Designing a Minibinder Against MtrA

Our starting design is a 92-residue minibinder that lays its third and fourth helices against the response regulatory domain of MtrA, a DNA-binding response regulator from Mycobacterium tuberculosis.

The target: RILVVDDDASLAEMLTIVLRGEGFDTAVIGDGTQALTAVRELRPDLVLLDLMLPGMNGIDVCRVLRADSGVPIVMLTAKTDTVDVVLGLESGADDYIMKPFKPKELVARVRARL

The starting binder: PSAEAAFELVYDAAYAVAEENGVPPETEPSDEARERMAGQVAERLVDVLTEDDLFGARSEVKKRAGGKPPAFVRFMERAIVVTLRRAVRRRQ

Predicted starting complex, target first:
């Protein structure tokens, strides 16, 4: 089961389509402040977490999740800023995927962390 | 095709479908009308654009639209999603 945390509804739907097409059960939330509750309730095997969330920064979401769970976290970023990647890895993220990404690359990185 | 070329194909198909349905680009269609028109766009694109192309086109739409996209841009996004759904369904 994969939890997608992304406020971009069209991208989240596209991710769901691709991941479900690969046989993964997928759930989506658009609000990073609800991520901890969602992880506790759904007990996902992996979290895809967008770096750029309104309100709560994706790095801060990652820190909150890591403090409570060992669930694999893969971050999605639209920027290649080295500082943001380093901060994300220091916050406990297991991997990063940069936008734009190919569907096959996304699936491969997800499988590698399961 | 490049992400820019894929974007233009989506744009052209979406514009043609909206015109055929009498929906001006600035008009917010009903959810039902948007879904119907998105299906019509998908019929035109599913044999033309790969899944990679669709993700590229979506990225280009987001890049150009900024934070609060107009109604036509949201229609393009919906059309991309519907096209992707059909493409994934067909390979199964």
């Amino acid at each position: 089961r994969i939890l997608v945390v992304d406020d971009d509804a069209s991208l989240a739907e596209m991710l769901t389509i691709v991941l479900r097409g690969e046989g993964f059960d997928t759930a989506v939330i658009g609000d990073g402040t609800q991520a901890l509750t969602a992880v506790r309730e759904l007990r996902p095997d992996l979290v895809l977490l967008d770096l750029m969330l309104p309100g709560m920064n994706g790095i801060d979401v990652c820190r909150v999740l890591r403090a409570d769970s060992g669930v694999p976290i893969v971050m999605l970023t639209a920027k290649t800023d080295t500082v943001d990647v380093v901060l994300g890895l220091e916050s406990g993220a297991d991997d990063y995927i940069m936008k734009p990404f190919k569907p096959k690359e996304l699936v491969a990185r997800v499988r590698a962390r399961l | 095709p490049s992400a820019e070329a894929a974007f233009e194909l989506v744009y052209d198909a979406a514009y043609a479908v909206a015109e055929e349905n009498g929906v001006p680009p600035e008009t917010e269609p009903s959810d039902e009308a948007r879904e119907r028109m998105a299906g019509q766009v998908a019929e035109r694109l599913v044999d033309v654009l790969t899944e990679d192309d669709l993700f590229g086109a979506r990225s280009e739409v987001k890049k150009r639209a900024g934070g609060k996209p107009p109604a036509f841009v949201r229609f393009m996004e919906r059309a991309i999603v519907v096209t992707l759904r059909r493409a994934v369904r067909r390979r199964q």

Every structure and every effect on binding here is a computer's prediction, with nothing measured.

The binder's F55, I80, V81, L84 and V88 cover a nonpolar patch around the target's M14, I17 and V18. Salt bridges surround it: binder R58 and K62 pair with target D8, binder R78 and R85 with target E13, and binder R91 with target E22. Each trial modifies the best binder so far, the parent sequence.

Take I80, on helix 4, which rests against target M14. How would a binder carrying I80M fare against the parent sequence? Likely on par, so I80 stays. The methionine finds no lasting contact, while binder R58 trades its packing on target L11 for a hydrogen bond to target S10.

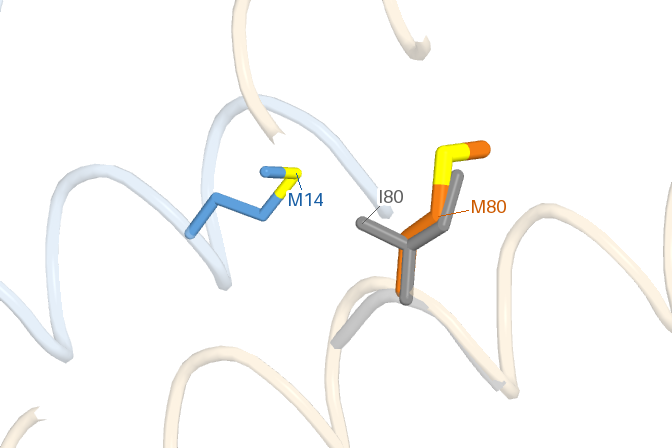
I80M beside target M14, with the old side chain gray, the new one orange and the target blue. Here and below, any dashes link polar atoms that lie close in one sampled model; the description keeps to bonds found in a majority of the models.

What happens to affinity when R78N removes one of the arginines paired with target E13? Predicted affinity holds steady, and R78 remains. Asparagine loses the contact, though binder F55 picks up target L11 and binder R58 bonds to target S10. That salt bridge seems dispensable.

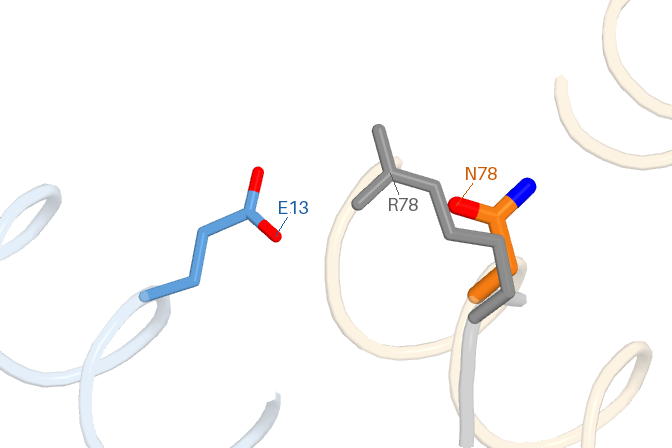
R78N with target E13.

Now combine F55A, S59A, E77H and I80V. Binder F55 nestles among target M14, V18, F101 and P103; S59 and E77 graze target P100 and S10, respectively; I80 meets target M14. Tighter or looser binding? Far looser, by prediction, and the set is dropped. No reliable bound arrangement emerges. Losing the aromatic ring is a plausible cause, but this trial cannot separate the four substitutions.

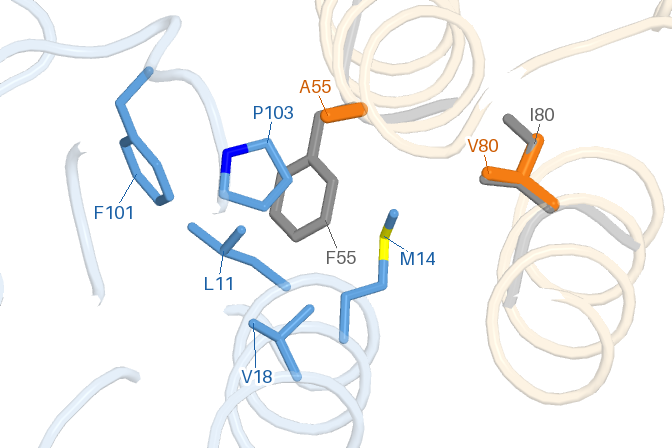
F55A and I80V overlaid on the parent's pose, with target L11, M14, V18, F101 and P103.

On helix 3, D52 lies against target K102. Can the D52M variant out-bind the parent sequence? No, it is predicted to tie, so D52 stays. Methionine reaches target P103 as well as K102, and binder F55 gains target L11, but the extra packing apparently adds little.

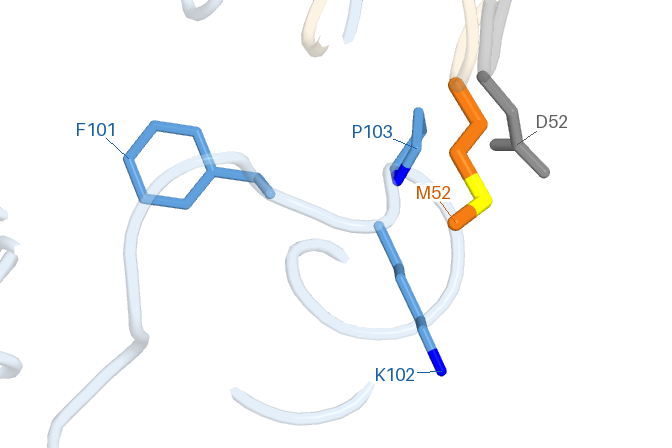
D52M with target F101, K102 and P103.

Return to F55, in its pocket of target M14, V18, F101 and P103. Would F55Y, which adds just a hydroxyl, make the binder better? Probably not; it looks far worse, and F55 stays. The variant cannot be placed on the target with confidence. Perhaps burying a polar group in this greasy pocket costs too much.

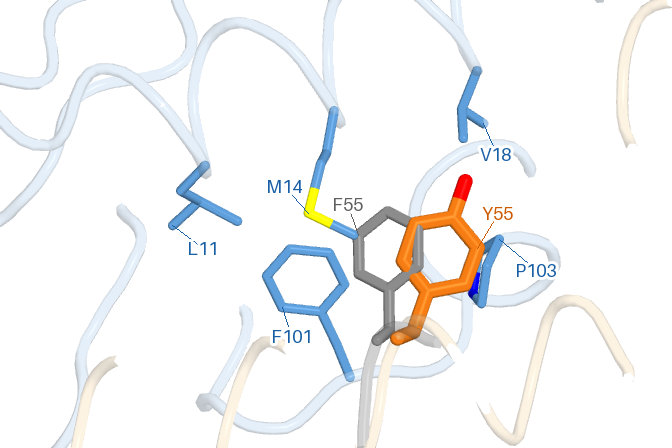
F55Y overlaid on the parent's pose, with target L11, M14, V18, F101 and P103.

Its neighbor L54 only brushes target M14. Were the binder to carry L54R, how would it fare? Likely far worse, so leucine remains. There is no trustworthy complex to inspect, but a long, charged side chain may disturb the binder's own packing or the nonpolar interface nearby.

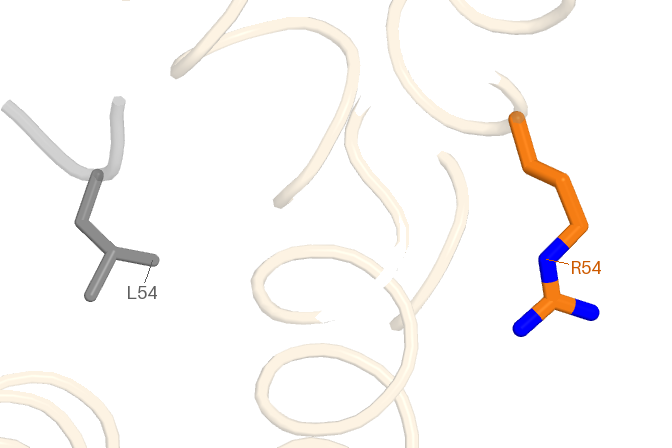
L54R overlaid on the parent's pose, with no target residue near enough to draw.

G56, also on helix 3, has no regular contact with the target. What does G56A do to affinity? Predicted affinity rises, and G56A enters the parent sequence. Alanine makes no steady contact either, so contacts do not explain the gain. It favors helices more than glycine does, and may steady the segment carrying F55.

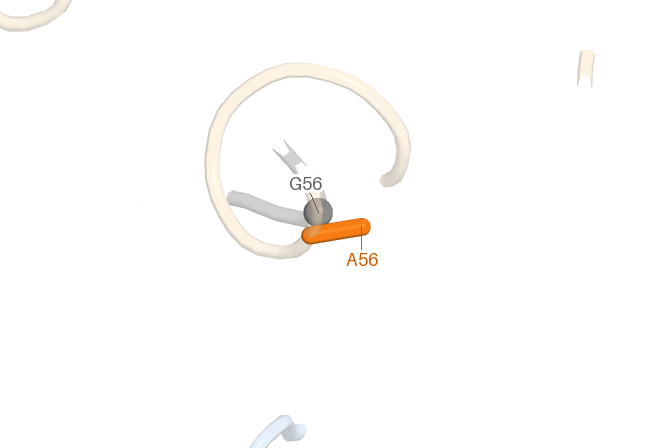
G56A, with no target residue near enough to draw.

On helix 4, V88 leans on target I17. Tighter or looser after V88M? Neither, really, in the prediction, and valine stays. Methionine still meets I17, suggesting room for a longer chain. Elsewhere, binder L84 loses target V18, binder Q92 loses its hydrogen bond to the target's G21 backbone, and binder E77 nears the like-charged target D8.

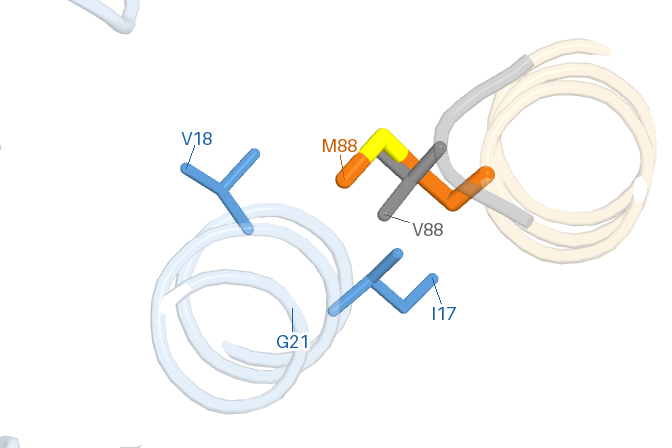
V88M with target I17, V18 and G21.

In the current parent, R58 on helix 3 pairs with target D8, hydrogen-bonds to target S10 and touches target M14. Can R58H out-bind it? Yes, it is predicted to, and R58H is carried forward. Histidine gives up the salt bridge, keeps the other contacts and adds target L11. A compact, polar ring may suit this border of the nonpolar patch better than a flexible arginine.

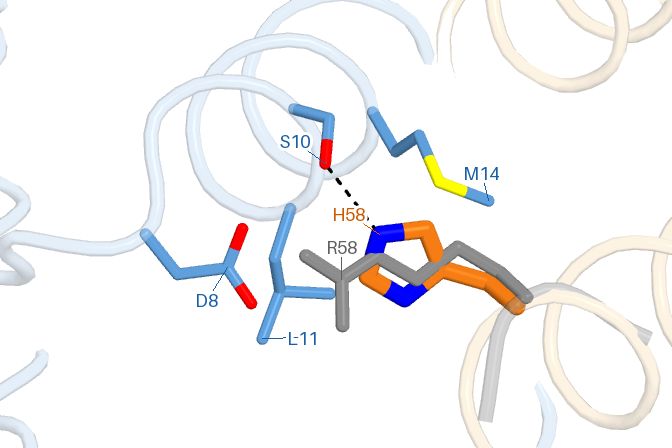
R58H with target D8, S10, L11 and M14.

R90, late in helix 4, has no stable partner on the target. Would R90Q improve the binder? Probably not; it looks unchanged and is set aside. Glutamine finds no partner either.

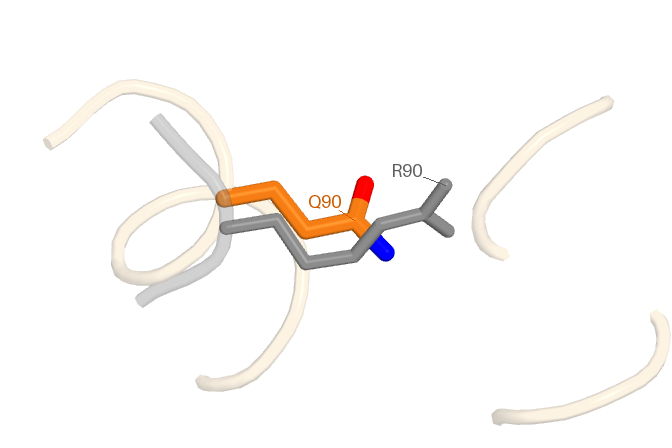
R90Q, with no target residue within drawing range.

A33 sits on helix 2, off the interface. How would A33E fare? Likely level with the parent sequence, which stands. The glutamate also stays clear of the target, presumably leaving its charge little to act on.

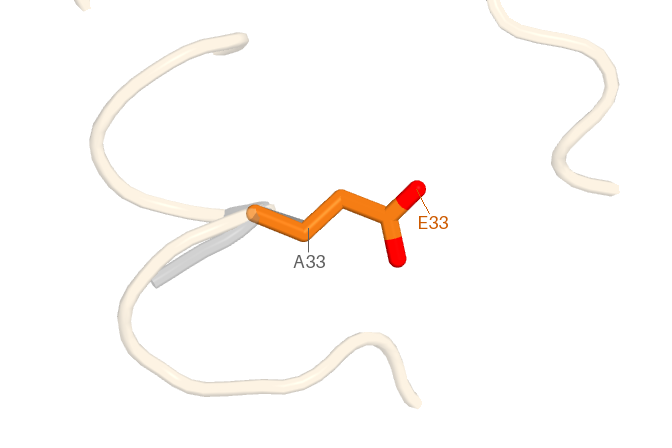
A33E, with no target residue within drawing range.

V81, on helix 4, fits against target S10, E13 and M14. What happens to affinity with V81M? Computed affinity falls, so valine stays. Methionine touches the same residues, leaving the loss unexplained by contacts alone. The spot may be too snug for a longer side chain.

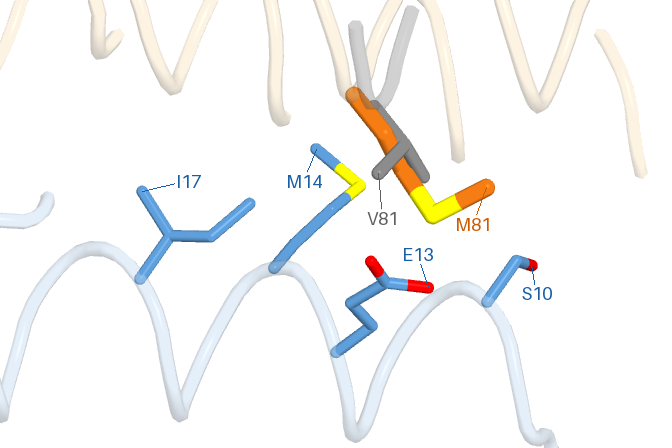
V81M with target S10, E13, M14 and I17.

Next come A33E, S59D, K68M and R90Q together. Of the old residues, only S59 on helix 3 steadily touches the target, at P100; K68 lies in a binder loop. Tighter or looser? Tighter, says the prediction, and all four join the parent sequence. D59 keeps the P100 contact, now shared by binder A56, while the other three make none. Binder E77 also approaches target D8. Since A33E and R90Q were neutral alone, S59D or K68M may matter, perhaps through the aspartate's attraction to nearby target K99, but neither is tested by itself.

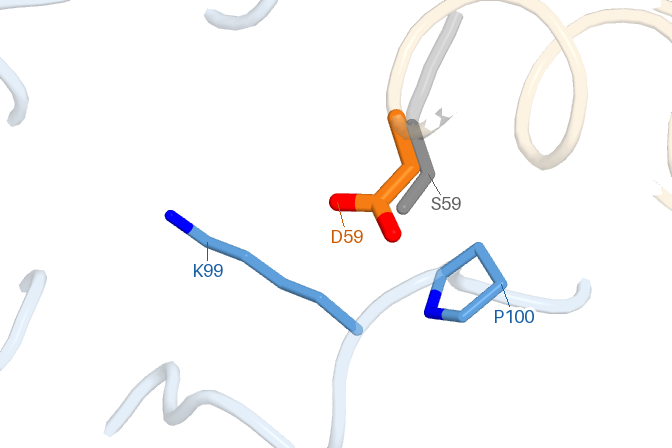
S59D with target K99 and P100.

L84, on helix 4, covers target M14, I17 and V18. Can L84K out-bind the new parent sequence? No, it is predicted to fall far short, and L84 stays. Lysine holds only I17. Binder R91 loses target E22 and binder E77 loses target S10, although binder H58 gains a hydrogen bond to target D8. A charge probably fits poorly on so nonpolar a surface.

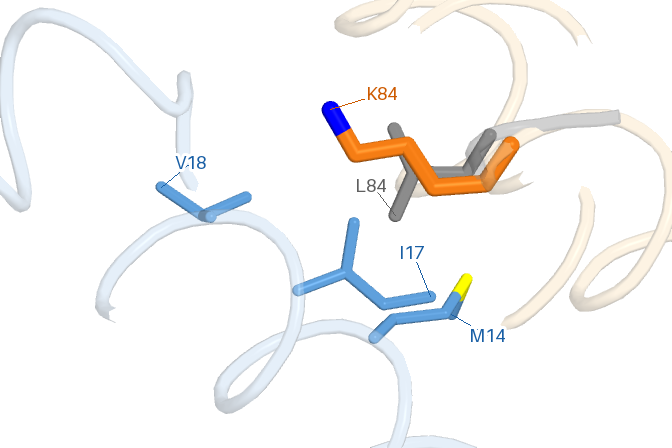
L84K with target M14, I17 and V18.

K62, on helix 3, supplies the remaining salt bridge to target D8. Would K62Q make the binder better? Probably not; it looks much the same, and lysine remains. Glutamine scarcely reaches D8, but binder H58 shifts its hydrogen bond there from target S10, and binder F55 adds target L15, which may compensate.

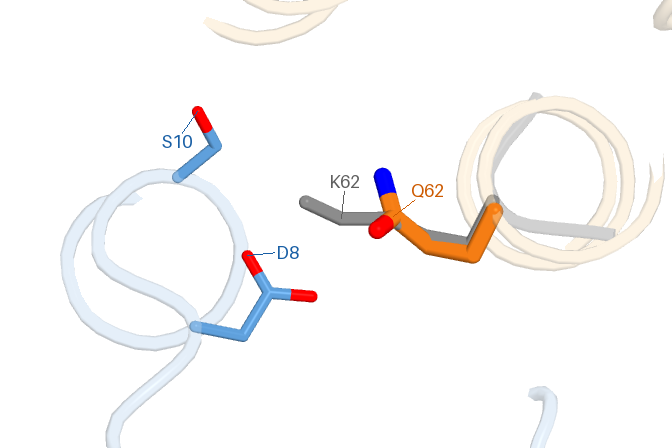
K62Q with target D8 and S10.

Binder F55 now touches target L11 as well as M14, V18, F101 and P103. How would F55Y fare in this parent? Likely far worse again, so phenylalanine stays. Tyrosine hydrogen-bonds to the backbone of target M14 but loses L11, and binder A56 loses target P100. The new bond apparently cannot repay the cost of accommodating the hydroxyl.

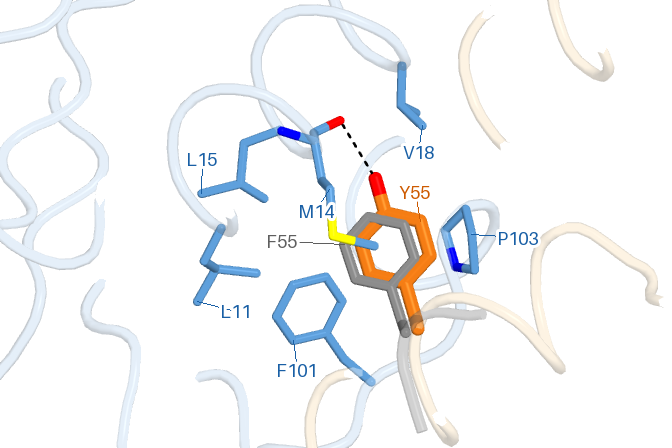
F55Y with target L11, M14, L15, V18, F101 and P103.

Binder R78 still pairs with target E13. What becomes of affinity with R78Y? It is expected to hold steady, and the parent sequence stands. Tyrosine makes no lasting contact, and binder E77 slips off target S10. As with asparagine, binder R85 may be partner enough for E13.

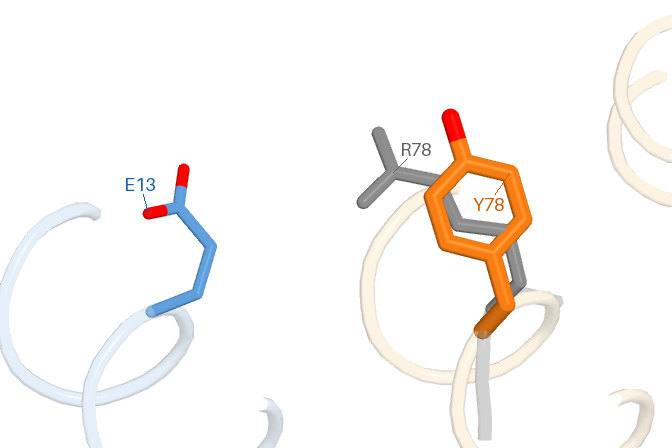
R78Y with target E13.

Consider L9R on helix 1, M37L on helix 2, T50S in a loop and Q90R on helix 4, all at positions without steady target contact. Tighter or looser together? Neither, by prediction, and none is kept. The new residues also stay off the target, while binder H58 moves its hydrogen bond from target S10 to D8.

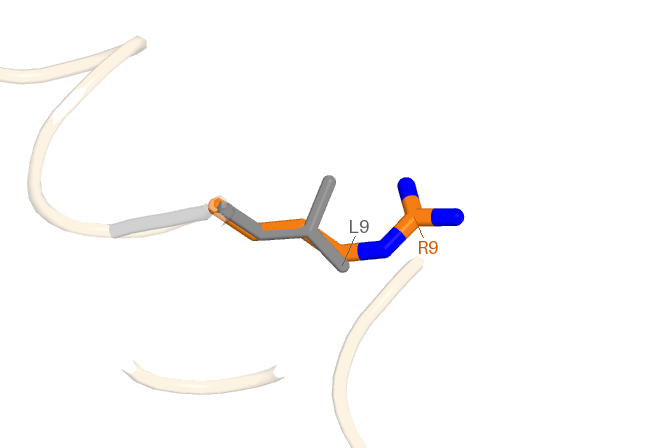
L9R, with no target residue near enough to draw.

The best design, then, carries A33E, G56A, R58H, S59D, K68M and R90Q. It is predicted to be far better than the start, with a confidently modelled interface.

Its sequence: PSAEAAFELVYDAAYAVAEENGVPPETEPSDEERERMAGQVAERLVDVLTEDDLFAAHDEVKKRAGGMPPAFVRFMERAIVVTLRRAVRQRQ

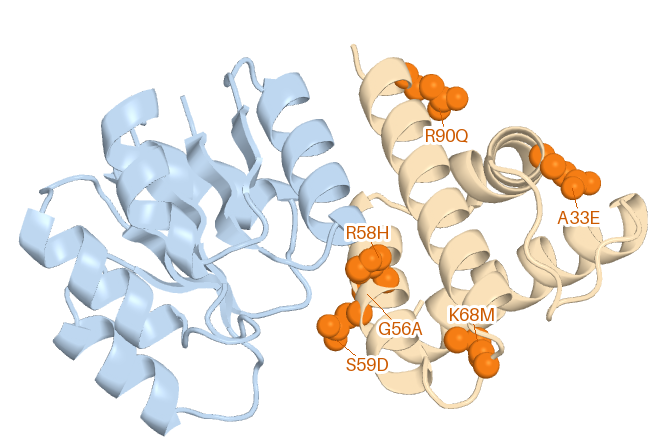
The whole final complex, with the target pale blue, the binder pale orange and side chains that differ from the start as orange spheres.

So what does MtrA want from a binder? The predictions favor a closely fitted nonpolar center: phenylalanine at binder position 55 among target L11, M14, V18, F101 and P103, leucine at 84 over target M14, I17 and V18, and a compact valine at 81. Beside that center they favor leucine at 54, alanine over glycine at 56 and histidine over arginine at 58. Aspartate at 59 has support only as part of a group.

The rim is more forgiving: the salt bridges from binder positions 62 and 78 can each go with little predicted effect, and methionine at 52, 80 or 88 changes little. What the predictions warn against is a hydroxyl at 55, a positive charge at 54 or 84, and the longer methionine at 81.